Designing an antibody against the HTH luxR-type domain-containing protein

How do you grip a surface that is mostly positive charge? Our target was the HTH luxR-type domain-containing protein, whose namesake fold is best known for binding DNA. The site we aimed at is crowded with arginines, with a lone acidic residue at one edge and a small, nearly featureless loop in the middle. A binder needs negative charge in the right places, but it also has to find footing on greasy patches and exposed backbone.

Target sequence: MTARPENCVDLSAVGDDDRKILNLLYAGFSDASIARRLGVGHRTVQRRVQRLMEQLRANGRVALGARAQELGLLRAMRPPYETGGHPLERTPSRNP

The binder was an antibody Fv, a paired heavy-chain and light-chain variable domain. Residues are numbered sequentially along each chain.

Starting sequence: VH: QVQLQESGPGLVKPSETLSLTCTVSGGSISEYYWTWIRQPPGKGLEWIGYITPSGLTFYNPSLKSRVTISVDTSKSQFSLKLSSVTAADTAVYYCATSRRYSEDSPPVMDVWGHGTTVTVSS VL: DIQMTQSPSSVSASVGDRVTITCRASQGIDDALAWYQQKPGKAPKLLIYAADSLESGVPSRFSGSGSGTDFTLTISSLQPEDFATYYCQQSYSLSRTFGQGTKVEIK

Backbone model:
């Protein structure tokens, strides 16, 4: 089943920094915590999150997280890069 | 006041790993953003990467496959390893702290080490 | 990567001159720009952060301005100790970048 408006979103506009922001947002971090963790400005994170909501057509942070998961923009743990479309954690015995 | 001093071999053979240590005094390395920068002879500054207080590392994409930045809090040391070096890696290497002056602004490099020259030659 | 382009590459000036250096980002970086001064054989020194905020201990003849893509460092009355190379740096992206530098020389 295609979610027609969501499937028309231009994912090429979602950069590597944006993916890192989306993963931390999905993990439940505030914009201020994301900024500290990544070494960028708090206002910059706020503006990027707002832009991502517009780009992914999400009405709010919960919708943004759900949308990011739906579009394959999130990573579970540290998955292997070369063996699949998205890197996945290879062994449970490696404590992250 | 935080003070920084780089140390390591001044001469490294091609294809080997360059290994540098930044020794921190007058402060705690777990509280700041720690950065490596280099400057080839007669050229500009090149950012290598940084490590955040939570231990996340971010690297210059052109160096990412060869760079590791790490922290040893027990020794108050912060290190750089650069693998598979060539003559193009000859430079002065600096370590720096980055401080956040405002929540709205990113951290900036307010304290720098003195620099250490690394030459890659056979 | 965000490209930072400085202009001019060098400037010859006399003591007392007003010197203006520009820095242009390849995309908007808000005010996430710093200026550094480097004298030969020395480590860089922070002058300006957040585009226009003067670092403690830096003389007031230095000022910064701009936001978005276009930034300026101004030295209102050049002093002998100001002959150096000046670099801008963006910290908007996780992948920081420096400008190529501007050398300020004695005329």
């Amino acid at each position: 089943m295609t979610a027609r408006p969501e499937n028309c979103v231009d994912l090429s506009a979602v950069g590597d920094d944006d993916r890192k922001i989306l993963n931390l947002l999905y993990a439940g971090f505030s914009d201020a915590s994301i900024a500290r963790r990544l070494g960028v400005g708090h206002r910059t994170v706020q503006r990027r999150v707002q832009r991502l909501m517009e780009q992914l057509r999400a009405n709010g942070r919960v919708a943004l997280g759900a949308r990011a998961q739906e579009l394959g923009l999130l990573r579970a743990m540290r998955p292997p890069y070369e063996t699949g479309g998205h890197p996945l954690e290879r062994t449970p015995s490696r404590n992250p | 006041q935080v003070q920084l001093q780089e140390s390591g071999p001044g001469l490294v053979k091609p294809s080997e790993t360059l290994s540098l240590t930044c020794t921190v005094s007058g402060g705690s390395i777990s509280e700041y953003y720690w950065t490596w920068i280099r400057q080839p002879p007669g050229k500009g500054l090149e950012w290598i990467g940084y490590i955040t207080p939570s231990g996340l590392t971010f690297y210059n994409p052109s160096l990412k496959s060869r760079v590791t930045i790490s922290v040893d809090t027990s020794k108050s040391q912060f290190s750089l390893k650069l693998s598979s070096v060539t003559a193009a890696d000859t430079a002065v290497y600096y370590c720096a702290t980055s401080r956040r002056y405002s929540e709205d602004s990113p951290p900036v490099m307010d304290v720098w080490g003195h620099g250490t020259t690394v030459t890659v030659s056979s | 990567d965000i490209q930072m382009t400085q202009s001019p590459s060098s400037v010859s000036a006399s003591v007392g001159d007003r010197v203006t250096i520009t820095c242009r980002a390849s995309q908007g970086i808000d005010d996430a720009l710093a200026w550094y001064q480097q004298k030969p054989g020395k480590a860089p020194k922070l002058l300006i952060y957040a585009a226009d905020s003067l670092e403690s201990g830096v003389p007031s003849r230095f000022s910064g301005s701009g936001s978005g893509t276009d930034f300026t460092l101004t030295i209102s009355s050049l002093q002998p100790e100001d002959f150096a190379t000046y670099y801008c740096q963006q910290s908007y992206s996780l992948s920081r970048t420096f400008g190529q530098g501007t050398k300020v020389e004695i005329k």

On the target, helix residues R36, R37, R43, R47, R48 and R51 supply most of the charge, D17 is the acidic exception, and G39, V40 and G41 form the loop. In the starting model, heavy-chain Y33, Y50 and R100 hydrogen-bonded to target backbone, while light-chain D30 faced R47 and light-chain L94 lay against D17, K20 and L38. Each design below changed the parent sequence, meaning the best one so far. Nobody measured binding here: the structures and the effects both come from a prediction model.

The first design combined heavy-chain Y50W with light-chain D30S/S93K, and its predicted affinity was flagged sharply down. In the parent, Y50 hydrogen-bonded to the backbone of the target's L38, D30 paired with R47 and also bonded T44, and S93 bonded D17. The model could not place any of the three replacements reliably. One likely factor is that serine has no charge to offer R47, but the changes came as a set, so none can be blamed alone. The parent stayed.

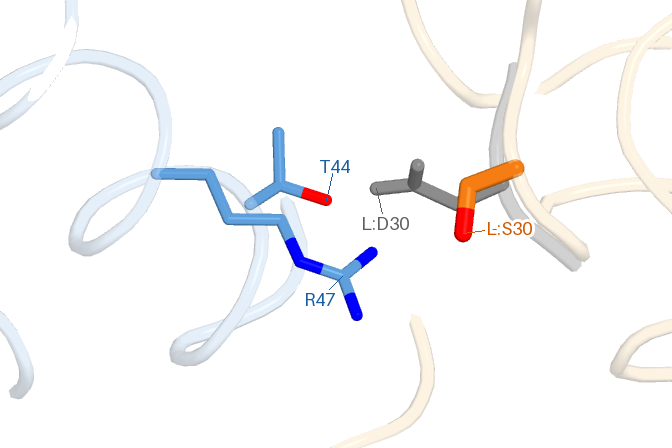
Light-chain D30S near the target's T44 and R47, with the old side chain in gray, the new one in orange and the target's residues in blue. In every panel, a dashed line is a polar contact in that particular model; the text goes by what most predictions agree on, which may be fewer bonds.

Next came a single change, heavy-chain Y33F, in the first CDR loop. Our model estimated that it diminished binding. Y33 had hydrogen-bonded to the backbone of the target's R36 while resting on G39. F33 kept the contact with G39 and lost the bond. The missing hydroxyl is the only difference between the two side chains, so it probably explains the drop in this setting. The parent was kept.

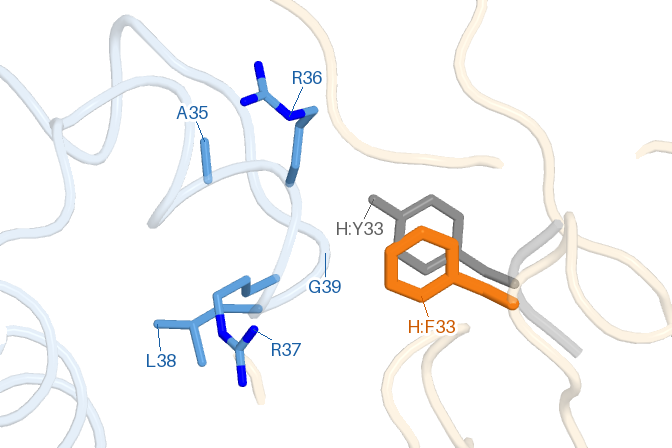
Heavy-chain Y33F beside the target's A35, R36, R37, L38 and G39.

Heavy-chain D104A/P106S was then paired with light-chain L94E. The predicted change in binding was a large decrease. D104 had formed a salt bridge with the target's R43, P106 had rested on V40, and L94 had covered D17, K20 and L38 while its backbone bonded D17. The modelled replacements had no dependable position. Alanine cannot answer R43's charge, which may be part of the story, though the trio can't be separated. The parent sequence did not change.

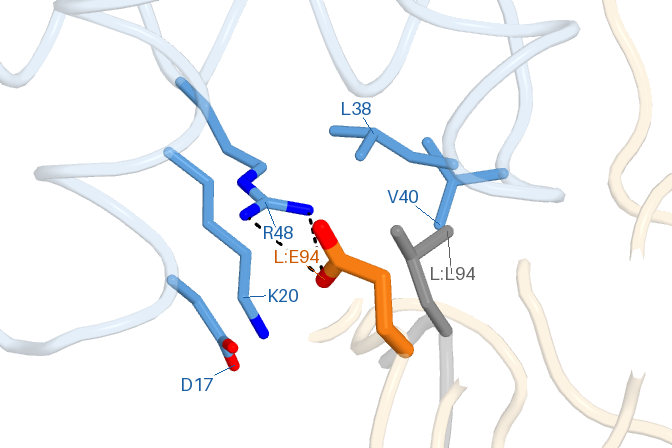
Light-chain L94E near the target's D17, K20, L38, V40 and R48.

Heavy-chain F58I/S105A plus light-chain D30E followed. Per the model, binding relative to the parent sequence moved neither up nor down. I58 still touched the target's K20 but no longer L38, and A105 grazed G41 just as S105 had. E30 kept the bond to T44 and the salt bridge with R47, presumably because it carries the same charge as aspartate. Elsewhere, heavy-chain T52 and S54 picked up R37 while heavy-chain L56 let go of it, and light-chain S93 lost D17. With no predicted gain, the parent was retained.

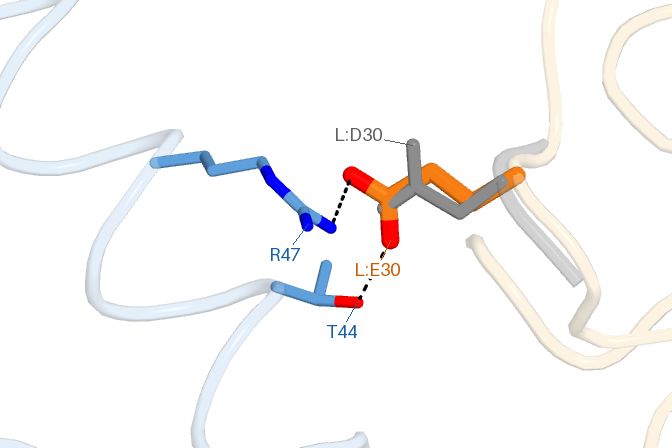
Light-chain D30E facing the target's T44 and R47.

Heavy-chain R100L sits in the long third CDR loop, and with this change the predicted affinity flag went up. R100 had hydrogen-bonded to the backbone of the target's A35 and V40. L100 merely skimmed R36 and V40, and the whole binder shifted. Heavy-chain E103 lost R36 and H42, while light-chain D30 now paired with R51 and light-chain D31 with R47. A plausible reason for the gain is that leucine removed a positive charge from a positively charged neighborhood. R100L became part of the new parent.

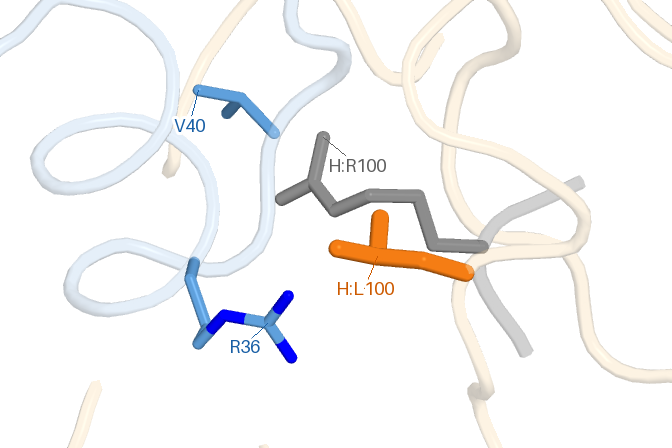
Heavy-chain R100L near the target's R36 and V40.

Light-chain Y92D was tested alone. Our model estimated that it strongly diminished binding. Y92 had lain across the target's T44 and R48, with a hydrogen bond to R51 and a backbone bond to R48. D92 kept the backbone bond, bonded T44 and formed salt bridges with R47 and R48, yet the packing and the R51 bond were gone, as was light-chain D30's salt bridge with R51. On paper the new charge pairs look attractive, so the contacts don't fully explain so large a drop. Losing the aromatic ring may matter. The parent stood.

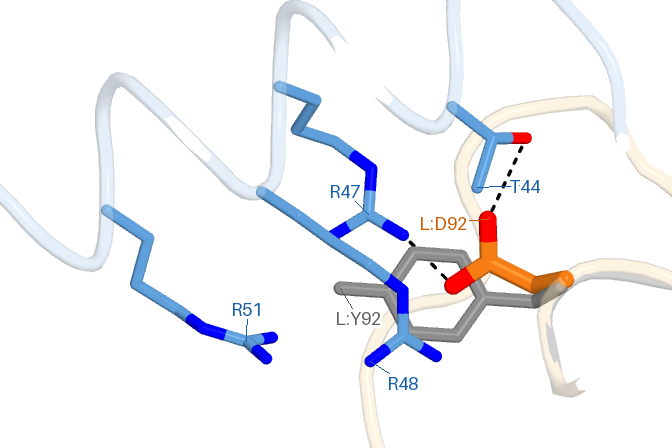
Light-chain Y92D with the target's T44, R47, R48 and R51.

The following design joined heavy-chain F58W to light-chain D31E/Y92T. The predicted binding change was a steep decrease. F58 had packed against the target's K20 and L38, D31 had paired with R47, and Y92 had held T44, R48 and R51. None of the new side chains settled into a trustworthy position. Threonine has no ring to spread over T44 and R48, a possible contributor, but the changes can't be untangled. They were dropped.

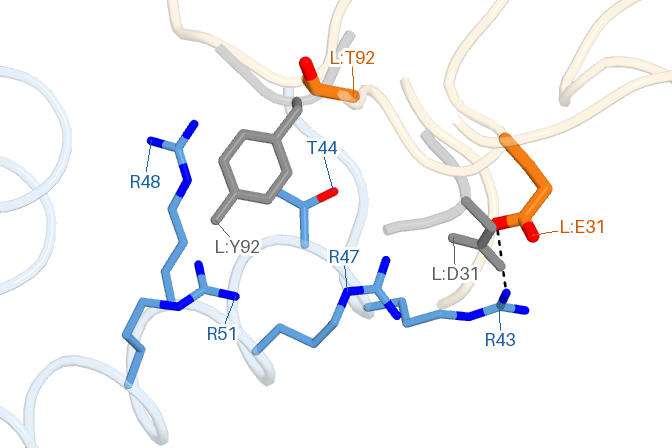
Light-chain Y92T and D31E around the target's R43, T44, R47, R48 and R51.

Heavy-chain S54T came with light-chain D31Y/Y92M. Per the model, binding relative to the parent sequence moved far downward. S54 had only brushed the target's R37, whereas D31 and Y92 both had firm partners in the arginine cluster. The model again gave no reliable placement for the new residues. Swapping D31 for tyrosine removes the negative charge facing R47, which may have hurt, though no single change can be singled out. The parent carried on.

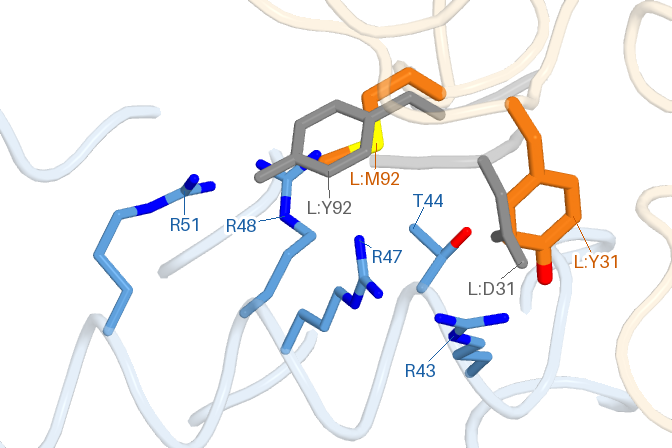
Light-chain Y92M and D31Y near the target's R43, T44, R47, R48 and R51.

Heavy-chain S105Y placed a large side chain at the tip of the third CDR loop, and the predicted affinity flag fell a long way. S105 had grazed the target's G41, and Y105 did the same. The listed contacts therefore don't account for the result. Tyrosine's extra bulk is one possibility. The serine stayed.

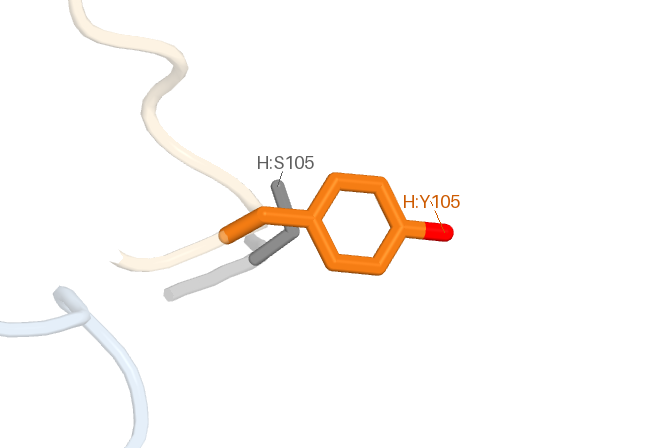
Heavy-chain S105Y, with no target residue close enough to be drawn.

Heavy-chain Y33Q/D104G was combined with light-chain S93D. Our model estimated that the set greatly diminished binding. Y33 had bonded the backbone of the target's R36, D104 had lightly touched R43, and S93 had hydrogen-bonded to D17. The replacements could not be positioned with confidence. Aspartate at position 93 would set one negative charge beside another, D17, which probably didn't help. The three effects remain mixed, and the parent was unchanged.

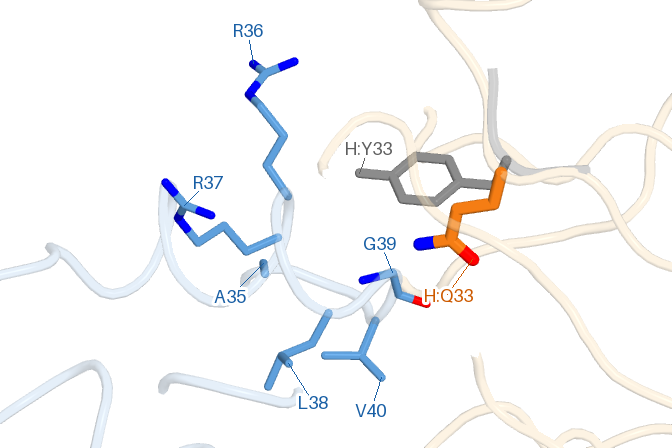
Heavy-chain Y33Q near the target's A35, R36, R37, L38, G39 and V40.

Light-chain D30N was a cleaner test, changing little but charge. The predicted binding change was a large decrease. D30 had rested on the target's R47 and formed a salt bridge with R51. N30 still rested on R47, but the salt bridge vanished, along with light-chain D31's pairing with R47 and light-chain Y92's bond to R51. The likely reason is simple: neutral asparagine cannot form a salt bridge with arginine. Aspartate was kept.

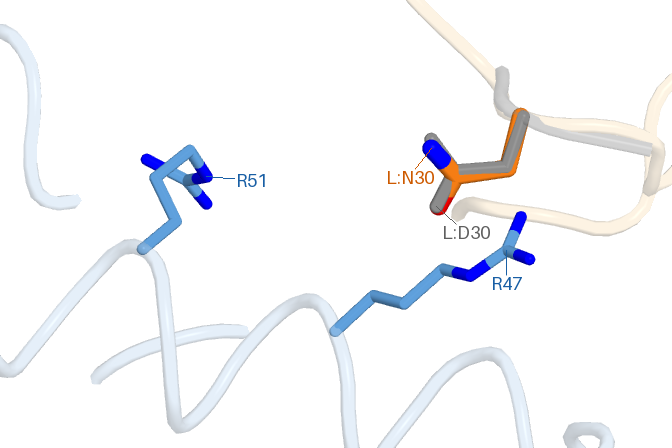
Light-chain D30N with the target's R47 and R51.

Then came heavy-chain S54V/L100Y/S105T. Per the model, binding relative to the parent sequence moved upward. V54 packed against the target's R37, which S54 had only brushed. Y100 hydrogen-bonded to the backbone of A35 and V40 and packed on R36 and V40, while T105 grazed G41 and R43. Heavy-chain E103 and D104 added backbone bonds around H42 and R43, though light-chain D31 lost its salt bridge with R47. Tyrosine offers both a ring and a polar group without a positive charge, which may suit this spot, but the credit belongs to the trio. All three changes were carried forward.

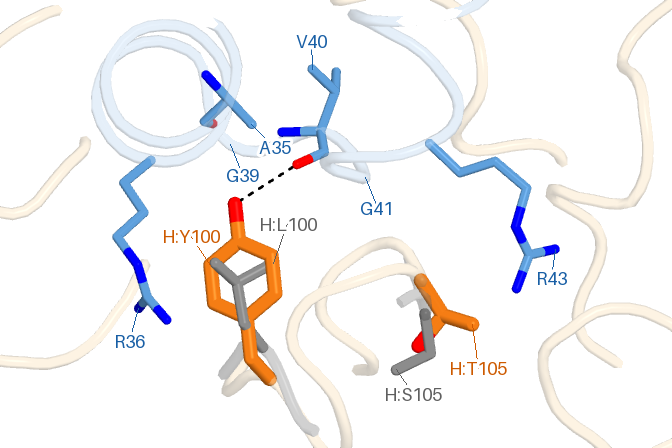
Heavy-chain L100Y and S105T near the target's A35, R36, G39, V40, G41 and R43.

Heavy-chain Y33I/F58L with light-chain R96L gave a predicted affinity flag that dropped heavily. Y33 and R96 had each hydrogen-bonded to target backbone, at R36 and G39, and F58 had covered K20 and L38. The modelled replacements had no settled place. Isoleucine and leucine side chains cannot hydrogen-bond, so both backbone bonds would be forfeited, a probable but unisolated cause. The parent remained.

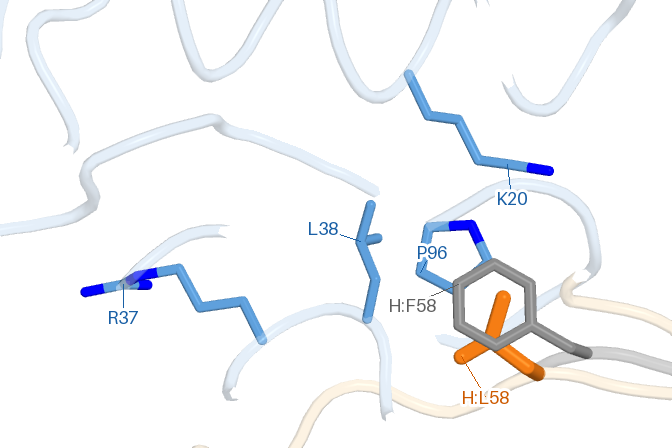
Heavy-chain F58L near the target's K20, R37, L38 and P96.

Heavy-chain Y33Q/Y101P/T105S revisited position 33 in a different setting. Our model estimated that this set boosted binding. Q33 lost Y33's bond to the backbone of the target's R36 and only grazed G39. Position 101 had no steady contact before or after, and S105 lightly touched G41 and H42. Meanwhile heavy-chain T52 gained R37, bonding its backbone and packing on it, and heavy-chain D104 bonded H42, at the cost of some backbone bonds to H42 and heavy-chain P106's contact with G41. The contacts don't show which change helped. All three joined the parent.

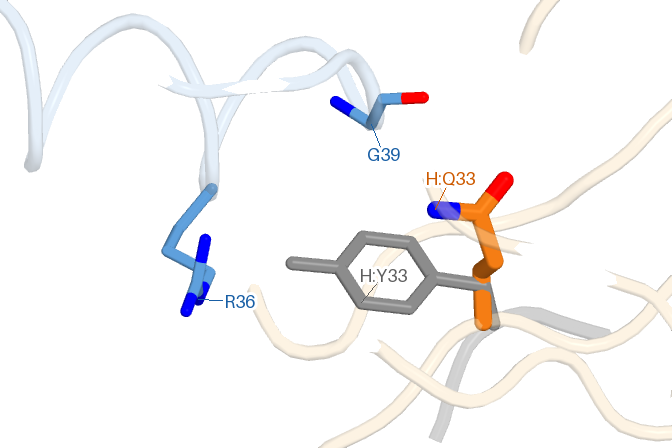
Heavy-chain Y33Q near the target's R36 and G39.

Heavy-chain T52D was joined by light-chain D31W/L94K. The predicted binding change was a marked decrease. T52 had held the target's R37, D31 had brushed R43 and R47, and L94 had covered D17, K20 and L38. No replacement found a dependable position. Lysine at 94 brings positive charge toward K20, a possible problem, but the three changes were never separated here. The parent was kept.

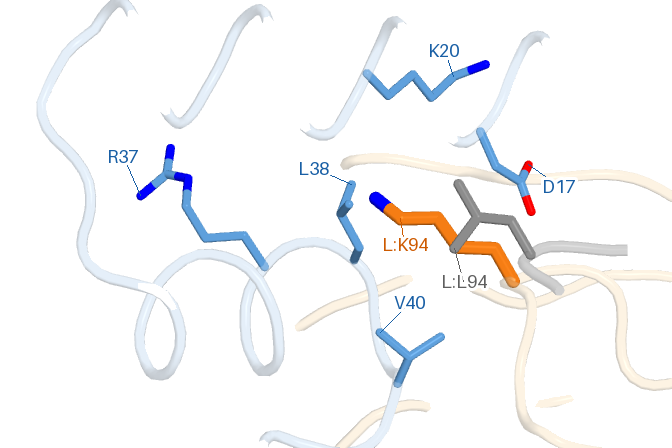
Light-chain L94K near the target's D17, K20, R37, L38 and V40.

Heavy-chain P106E was added with light-chain D30E/S93N. Per the model, binding relative to the parent sequence moved far downward. E106 gained hydrogen bonds to the target's T44 and the backbone of G41, and E30 swapped the salt bridge with R51 for one with R47. N93, however, lost S93's bond to D17 and only skimmed R48. That loss may have contributed, but the contacts don't explain the size of the drop. None of the changes was kept.

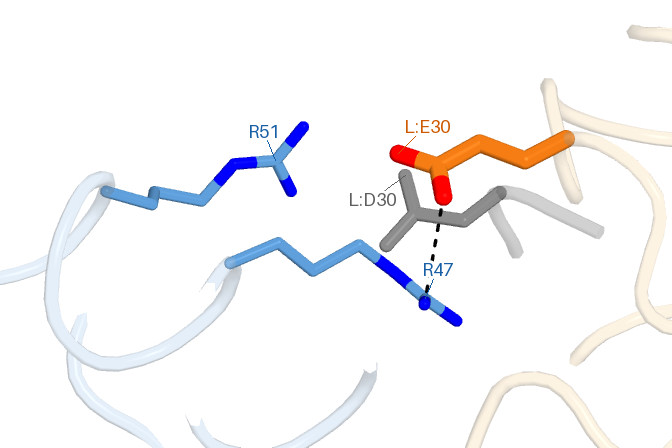
Light-chain D30E with the target's R47 and R51.

Heavy-chain T52W/V54E/S105N altered the second and third CDR loops, and the predicted affinity flag came back far lower. W52 gave up T52's hold on the target's R37 and leaned on R36 instead. E54 found no steady partner where V54 had packed on R37, and N105 still grazed G41. Heavy-chain P107 gained G39, while heavy-chain Y100 lost its packing on V40. Tryptophan's bulk in place of a small threonine may have disturbed the fit, though the set doesn't isolate it. The parent stood.

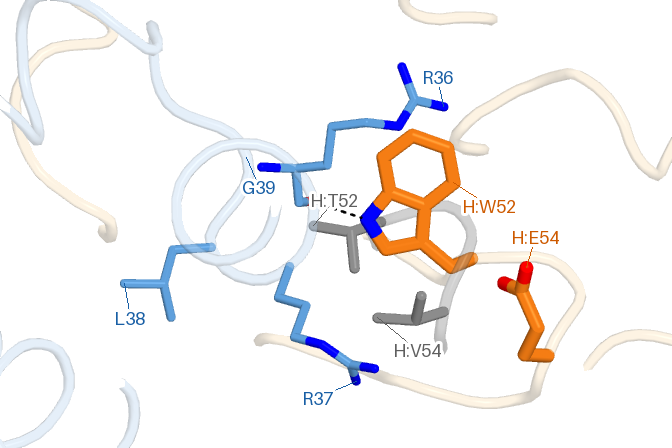
Heavy-chain T52W and V54E near the target's R36, R37, L38 and G39.

Heavy-chain S105K was made with light-chain D30E/R96L. Our model estimated that the combination severely diminished binding. S105 had grazed the target's G41 and H42, D30 had paired with R51, and R96 had bonded the backbone of G39. The new side chains could not be placed reliably. Leucine cannot replace R96's hydrogen bond, a likely contributor among changes that can't be told apart. The parent was again retained.

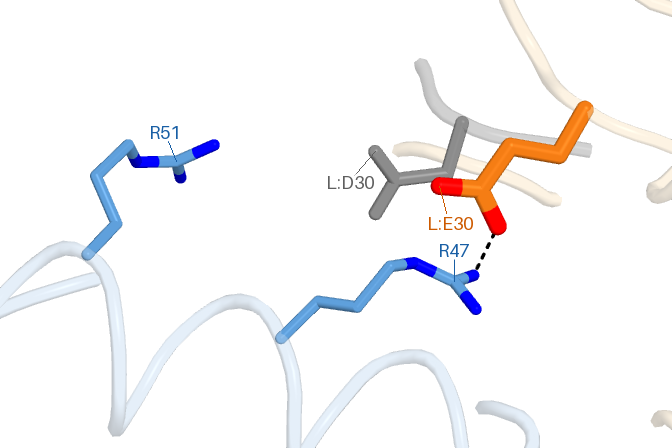
Light-chain D30E near the target's R47 and R51.

The best design overall was therefore the one that added heavy-chain Y33Q/Y101P/T105S. Compared with the start, it carries heavy-chain Y33Q, S54V, R100Y and Y101P, with position 105 back to serine, and its predicted binding is far better.

Final sequence: VH: QVQLQESGPGLVKPSETLSLTCTVSGGSISEYQWTWIRQPPGKGLEWIGYITPVGLTFYNPSLKSRVTISVDTSKSQFSLKLSSVTAADTAVYYCATSRYPSEDSPPVMDVWGHGTTVTVSS VL: DIQMTQSPSSVSASVGDRVTITCRASQGIDDALAWYQQKPGKAPKLLIYAADSLESGVPSRFSGSGSGTDFTLTISSLQPEDFATYYCQQSYSLSRTFGQGTKVEIK

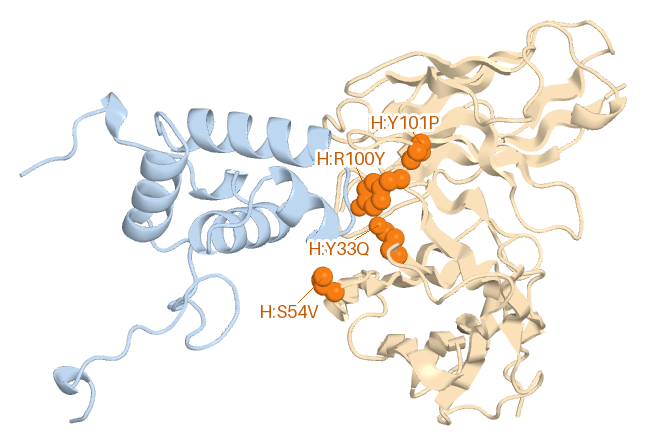
The whole final complex, with the target in pale blue, the binder in pale orange and the side chains that differ from the start as orange spheres.

What does this target want from a binder? The predictions favor negative charge near the arginines, placed precisely. Light-chain D30 is the clearest case: removing only its charge was costly, while glutamate was neutral in one combination and appeared in two poor ones. Heavy-chain D104 looks similar, though its replacements were only tried in groups. Charge isn't enough everywhere, since light-chain Y92 did badly as aspartate, and the predictions favor keeping its aromatic ring against T44 and R48.

At heavy-chain 100, the predictions favor losing the arginine; leucine helped alone, and tyrosine did better still as part of a set. Around R37, they favor a small threonine at heavy-chain 52 and a compact, greasy valine at 54. Heavy-chain F58 and light-chain L94 cover K20 and L38, and isoleucine at 58 was tolerated in a neutral set. Light-chain S93 and R96 and heavy-chain Y50 supply hydrogen bonds that are best left alone, though their replacements were only tested in company. Heavy-chain 105 is best kept small, since tyrosine alone was costly there. Heavy-chain 33 depends on its surroundings: losing the tyrosine's hydroxyl hurt early on, yet glutamine sat comfortably in the final set.